Client: Which surface does my nanobody cover on its target, the C-terminal domain-containing CapF capsular polysaccharide assembling protein from Chitinophagaceae?

Target: MSHQITDKCPIEVSPLSLINQDERGSTFRIENDRTGGYILAYRKAGSSSGRHYHTGRSKNKDPEILYLLSGEAFIRWRQLDEKDVKEIKVTSPSKVTIPVNIWHELVPISDCSFWEMNSLEDVQRDSVRVEYGE

Starting binder: DVQLVESGGGLVQAGGSLGLSCAASGTTIKYGFLGWYRQAPGKQREMVATSYSETYSKYADSAKGRFTISRDNAKNTVYLQMNSLKPEDTAVYYCNYLKRIEGKPGKEYWGQGTQVTVSS

The predicted pose of the binder on its target:
Amino acid sequence: MSHQITDKCPIEVSPLSLINQDERGSTFRIENDRTGGYILAYRKAGSSSGRHYHTGRSKNKDPEILYLLSGEAFIRWRQLDEKDVKEIKVTSPSKVTIPVNIWHELVPISDCSFWEMNSLEDVQRDSVRVEYGE
Amino acid sequence: DVQLVESGGGLVQAGGSLGLSCAASGTTIKYGFLGWYRQAPGKQREMVATSYSETYSKYADSAKGRFTISRDNAKNTVYLQMNSLKPEDTAVYYCNYLKRIEGKPGKEYWGQGTQVTVSS
Repeated sequence: MSHQITDKCPIEVSPLSLINQDERGSTFRIENDRTGGYILAYRKAGSSSGRHYHTGRSKNKDPEILYLLSGEAFIRWRQLDEKDVKEIKVTSPSKVTIPVNIWHELVPISDCSFWEMNSLEDVQRDSVRVEYGE
Repeated sequence: DVQLVESGGGLVQAGGSLGLSCAASGTTIKYGFLGWYRQAPGKQREMVATSYSETYSKYADSAKGRFTISRDNAKNTVYLQMNSLKPEDTAVYYCNYLKRIEGKPGKEYWGQGTQVTVSS
């Protein structure tokens, strides 16, 4: 049976695996082999970040990997040749993997913190900004 | 400039229904967060319902099961359908729009409000 090609969201969202939970709180597993600098960001509810896509000029943006550490947010997205913006809701803690050439925007519903597995230089070298309606 | 105009308020008997509308101009609501808040005399303004997108909304506990927020992006309008109204729902109802600005904190806009009075 051939693998069916679908209209599914190309962004992968994987809840982190719980290792332990007790009176001190919770521990989750992260297995990530990327090295170099990272970005830790805090975003207020109702803010906007992104409105861009990456081409893979930076290896750490092919794919983009970020961890939503606290809060909940939409990731709004579209294929570059489409006008309609779609969305998925992400709750913490989750790993989010965004392929190259997928336009995306992070839209916090609550206050959020997240950790990008790339440096600021990766963002600066590999971001193509596209506003709504462009 | 963003403007919000509420309508649909009035006097209604307990158990009745009322539909509120909020027409926005100076912006498109398609990508924004829109909601309804209310303020009774002597109380703080409280959230009633928020539409985060065409498919995701949140409600205050006091509104769940009775009120429905909806939006019509083509008409640039958000609605609040209120059913099974109680005297405790008496308040001025305000439309709220949070305009998201990339790289900056969002900016809130408010309507002037519409009075809802629920008589027993």

Consultant: It covers a strand face carrying hydrophobic and charged side chains, plus neighbouring loops rich in glycine and serine. All structures and binding effects here are computed, not measured. Numbering is sequential along each chain, rather than by an antibody scheme. Changed residues are always the binder's, and their contact partners the target's.

Client: Tyr56 in CDR2 rests against Phe74, Lys89 and Ile109. Could Tyr56 to Arg tighten the hold?

Consultant: No, the predicted hold is far looser, with no reliable pose. Arginine probably suits this hydrophobic patch poorly and may repel the target's Lys89.

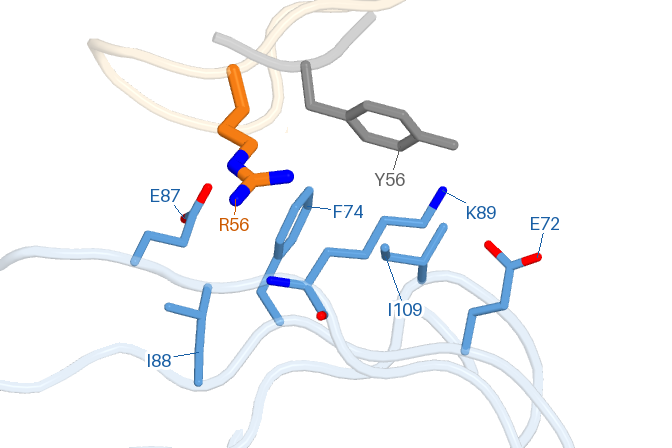
Tyr56 to Arg near the target's Phe74, Lys89 and Ile109, with the old side chain gray, the new orange and target residues blue. In every panel, a dashed line is a polar contact in that particular model; the text counts only contacts that most of the models share.

Client: Glu102 in CDR3 touches Ser48 and Arg51 and forms a salt bridge with Arg129. Verdict on Glu102 to Tyr?

Consultant: Strongly beneficial in prediction, making it the running best. The ring lies along the target's Ser49, Gly50, Arg51 and Arg129, and binder Arg100 gains a hydrogen bond to Tyr132. Broader contact apparently outweighs the lost salt bridge.

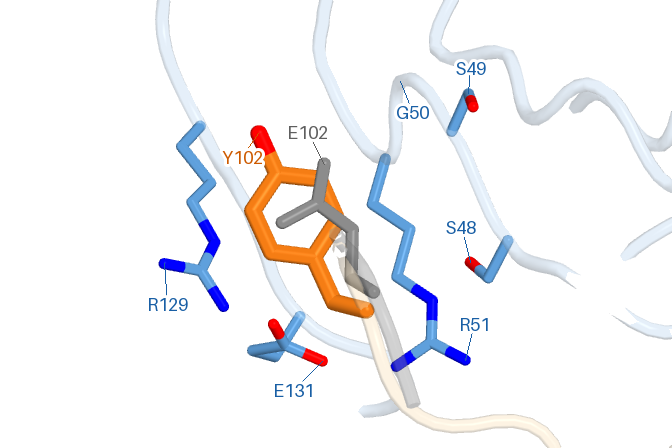
Glu102 to Tyr beside the target's Ser49, Gly50, Arg51 and Arg129.

Client: Arg100 in CDR3 touches Gly46 and Val107, hydrogen-bonds to Arg51 and Tyr132, and pairs with Glu105, but sits near the positive charges of Arg51 and Arg76. Where does Arg100 to Ser stand?

Consultant: Predicted level with the running best, so Arg100 stays. Serine only hydrogen-bonds to the target's Gly46 backbone. Relief from repulsion may offset the lost contacts.

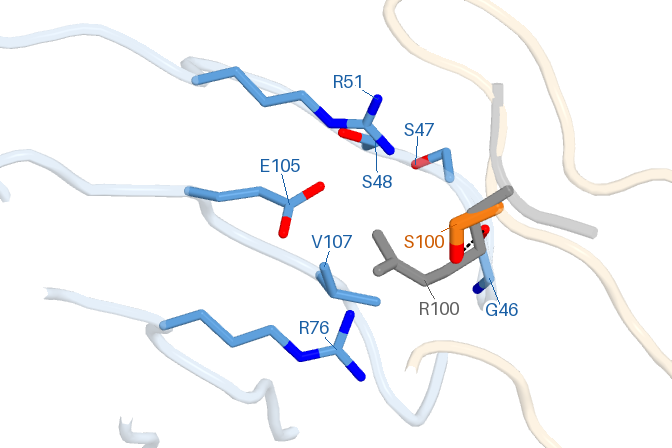
Arg100 to Ser near the target's Gly46, Arg51, Arg76 and Glu105.

Client: Tyr31 in CDR1 touches Val85 and Tyr132 and makes a backbone hydrogen bond to Arg76. Tyr102 lines the Ser49 loop, and Gly106 grazes Gly46. Could Tyr31 to His, Tyr102 to Ile and Gly106 to Asn together tighten the hold?

Consultant: No, the computed hold is much looser, and no dependable pose emerges. Blame cannot be assigned among the three.

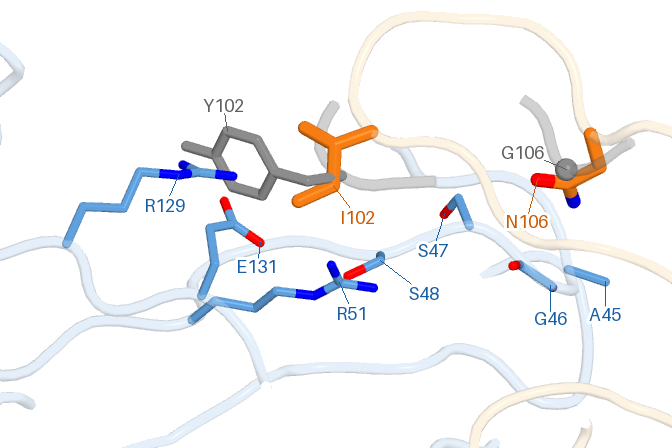
Tyr102 to Ile and Gly106 to Asn near the target's Gly46, Ser48, Arg51 and Arg129.

Client: Verdict on Tyr31 to Ser alone, at that Arg76, Val85 and Tyr132 site?

Consultant: Predicted detrimental. Serine makes no lasting contact, and binder Tyr52 and Ser53 lose hydrogen bonds to Arg76 and Glu87. It is probably too short to hold this edge of the interface.

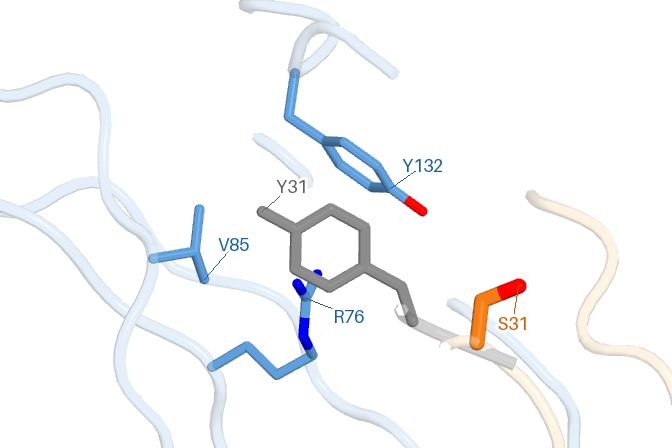
Tyr31 to Ser near the target's Arg76, Val85 and Tyr132.

Client: Where does Tyr56 to Val stand, replacing the ring against Phe74, Lys89 and Ile109?

Consultant: Far behind the running best in prediction, without a trustworthy pose. Considering arginine too, this patch seems to need a broad ring, and hydrophobicity alone is insufficient.

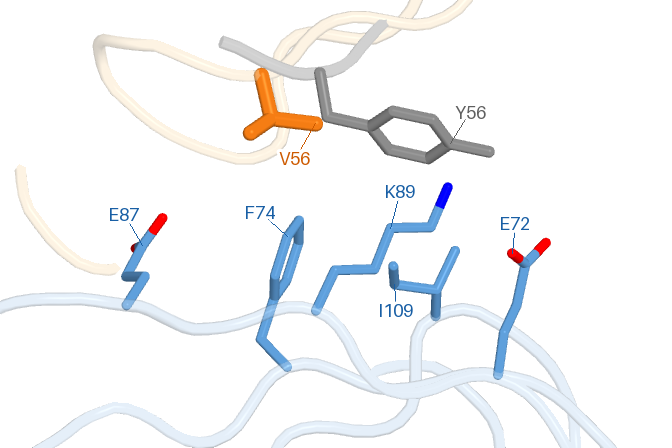
Tyr56 to Val near the target's Phe74, Lys89 and Ile109.

Client: Could Tyr31 to Trp, against Arg76, Val85 and Tyr132, tighten the hold?

Consultant: No, a looser hold is predicted. Tryptophan keeps those contacts and leans on Arg76, but binder Arg100 loses its hydrogen bonds to Arg51 and Tyr132. The larger ring may disturb its neighbours.

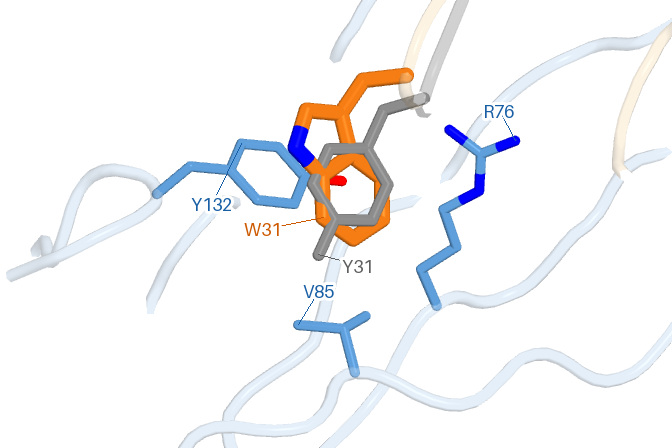
Tyr31 to Trp beside the target's Arg76, Val85 and Tyr132.

Client: Gly106 in CDR3 only brushes Gly46. Verdict on Gly106 to Arg?

Consultant: Detrimental, as modelled. Arginine touches Gly46 and hydrogen-bonds to the Ala45 backbone, but binder Leu98 leaves Gly46 and binder Arg100 loses its bond to Tyr132. The loop may need glycine's flexibility.

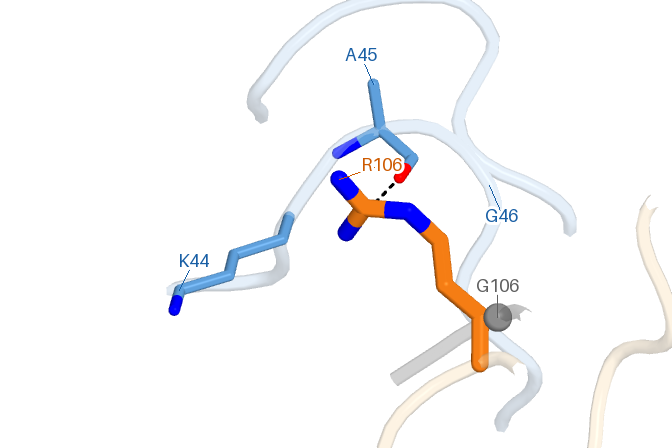
Gly106 to Arg beside the target's Lys44, Ala45 and Gly46.

Client: Arg100 still reaches Val107 and Glu105, near the target's arginines. Where does Arg100 to Val stand?

Consultant: Predicted ahead, and it becomes the running best. Valine nestles against Ser48 and Val107, while binder Tyr31 and Phe33 gain contact with Arg76 and Phe74. Serine also removed the charge and brought those neighbouring gains, so valine's own nonpolar contact likely makes the difference.

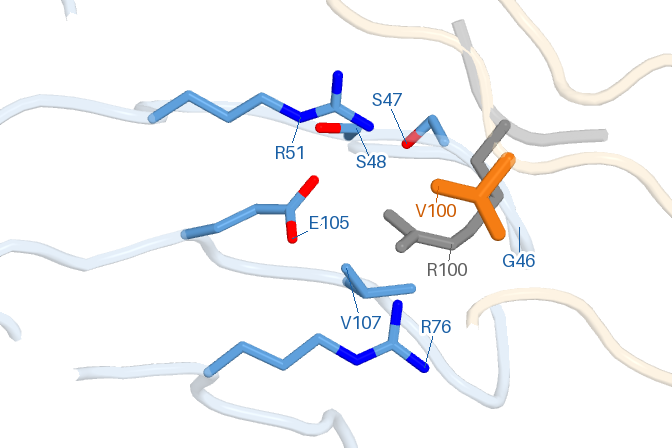
Arg100 to Val near the target's Ser48, Arg51, Arg76 and Val107.

Client: Tyr52 in CDR2 lies on Phe74 and Ile109. Could Tyr52 to Ile tighten the hold?

Consultant: No, the expected hold is far looser. Isoleucine touches the same residues, but binder Tyr56 loses its contact and hydrogen bond with Glu72. The ring may position its neighbour, though the contacts don't fully explain so large a drop.

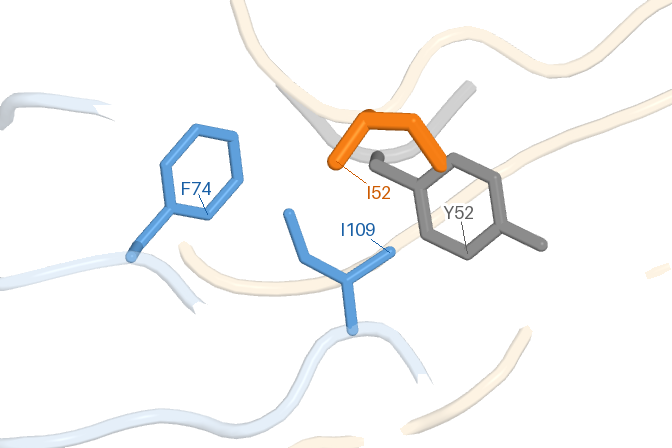
Tyr52 to Ile beside the target's Phe74 and Ile109.

Client: Thr28 in CDR1 touches Glu134, Tyr56 hydrogen-bonds to Glu72 beside its hydrophobic patch, and Tyr102 lines the Ser49 loop. Verdict on Thr28 to Ile, Tyr56 to Phe and Tyr102 to His together?

Consultant: Predicted detrimental. Isoleucine makes no stable contact, phenylalanine keeps the patch but loses Glu72, and histidine stays on the loop, hydrogen-bonding to the Gly50 backbone. The missing hydroxyl at binder position 56 could matter, but no change is isolated.

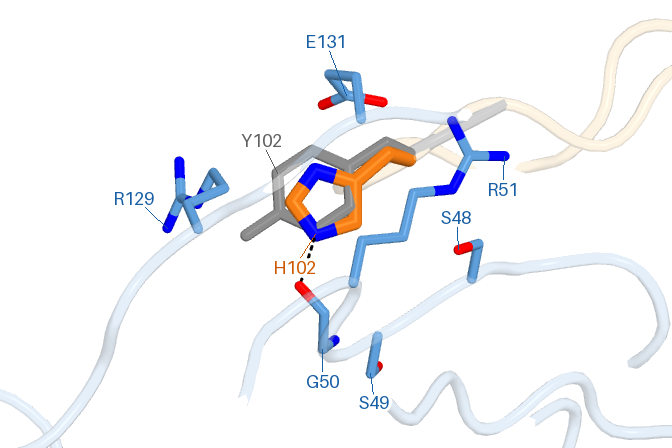
Tyr102 to His beside the target's Ser48, Gly50, Arg51 and Arg129.

Client: Gly32 in CDR1 and Glu54 in CDR2 make no lasting contact, and Ile101 in CDR3 skims Gly46 and Ser48. Where do Gly32 to Asn, Glu54 to Ala and Ile101 to Leu together stand?

Consultant: Ahead in prediction, so all three join the running best. Leu101 forms backbone-to-backbone hydrogen bonds with Gly46 and Ser48, and binder Pro105 reaches Lys44. Asn32 and Ala54 stay off the target. Closer backbone pairing may help, but the credit belongs to the set.

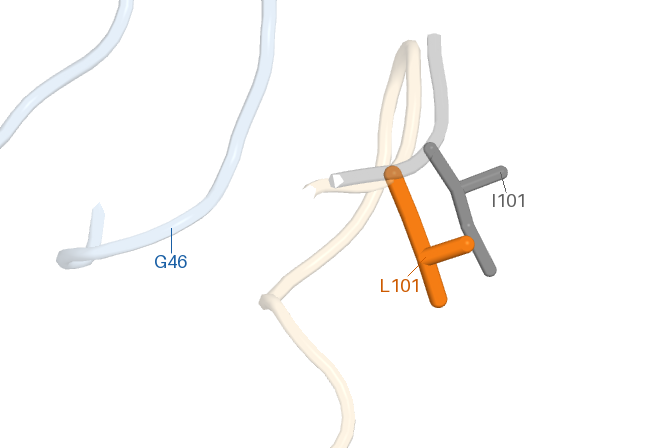
Ile101 to Leu beside the target's Gly46.

Client: Glu108 in CDR3 has no regular partner. Could Glu108 to Gln tighten the hold?

Consultant: No, the predicted hold stays similar, and Glu108 remains. Glutamine also makes no lasting contact, so this charge probably matters little.

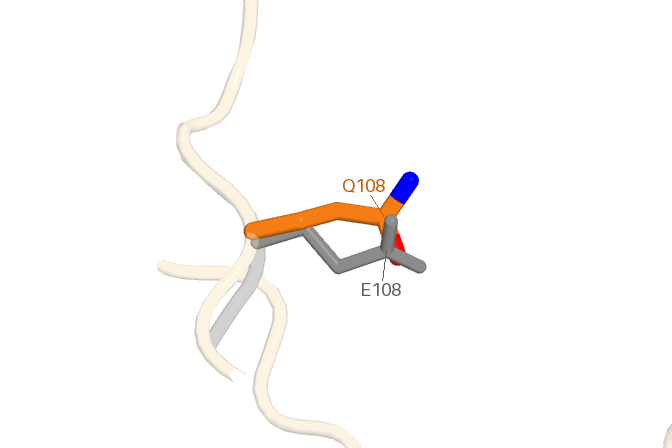
Glu108 to Gln, with no target residue close enough to draw.

Client: Tyr102 now spans Ser48 through Arg51, touches Arg129 and hydrogen-bonds to the Gly50 backbone. Verdict on Tyr102 to Asn?

Consultant: Predicted neutral, so tyrosine stays. Asparagine hydrogen-bonds to Ser48 and Arg129 and touches Arg51. Well-placed polar bonds can apparently replace the ring's broad contact.

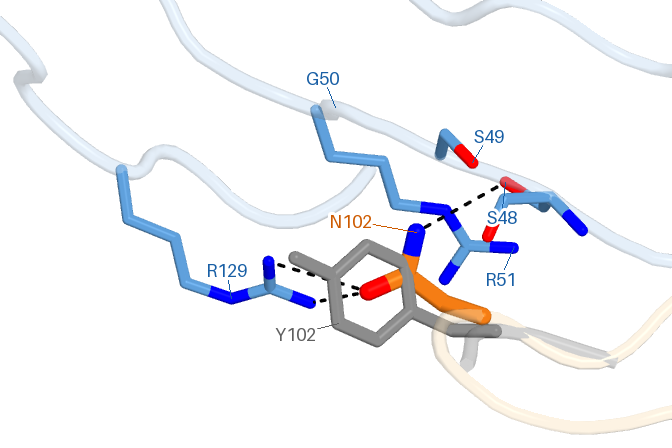
Tyr102 to Asn beside the target's Ser48, Arg51 and Arg129.

Client: Tyr31 still sits against Arg76, Val85 and Tyr132. Where does Tyr31 to Asp stand?

Consultant: Computed level with the running best, and it is not adopted. Aspartate loses Val85 but keeps Arg76, including the backbone bond, and hydrogen-bonds to Tyr132. Its negative charge near the target's arginine may compensate for the ring.

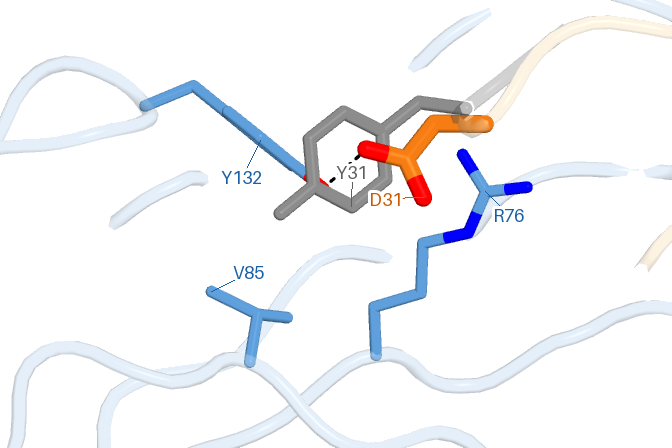
Tyr31 to Asp beside the target's Arg76, Val85 and Tyr132.

Client: Which design is best overall?

Consultant: The variant combining Gly32 to Asn, Glu54 to Ala, Arg100 to Val, Ile101 to Leu and Glu102 to Tyr. It is predicted to bind far better than the start, with a confidently modelled interface.

Final binder: DVQLVESGGGLVQAGGSLGLSCAASGTTIKYNFLGWYRQAPGKQREMVATSYSATYSKYADSAKGRFTISRDNAKNTVYLQMNSLKPEDTAVYYCNYLKVLYGKPGKEYWGQGTQVTVSS

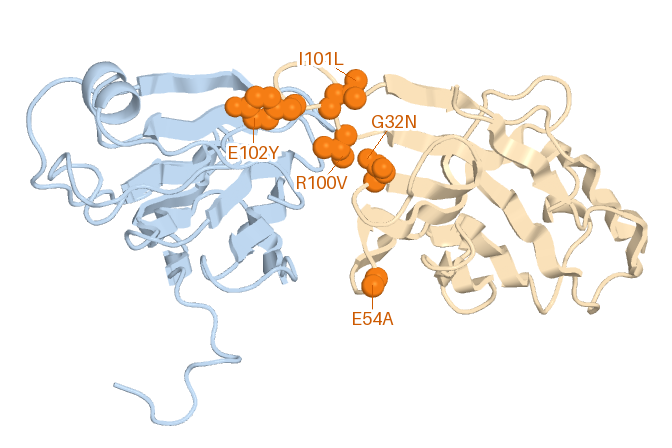
The final complex, with the target pale blue, the binder pale orange and side chains differing from the start as orange spheres.

Client: What does this target want from a binder?

Consultant: The predictions favor tyrosines at binder positions 52 and 56 over the target's Phe74 and Ile109, flanked by binder Ser53 bonding to Glu87 and binder Lys58 pairing with Glu72. They favor tyrosine or aspartate at position 31, facing Arg76 and Tyr132. In CDR3, they favor compact, nonpolar valine at 100 against Val107, backbone pairing from 101 and 103 with the Gly46 to Ser48 stretch, and tyrosine or asparagine at 102. They disfavor isoleucine at 52, arginine or valine at 56, serine or tryptophan at 31, and arginine in place of Gly106.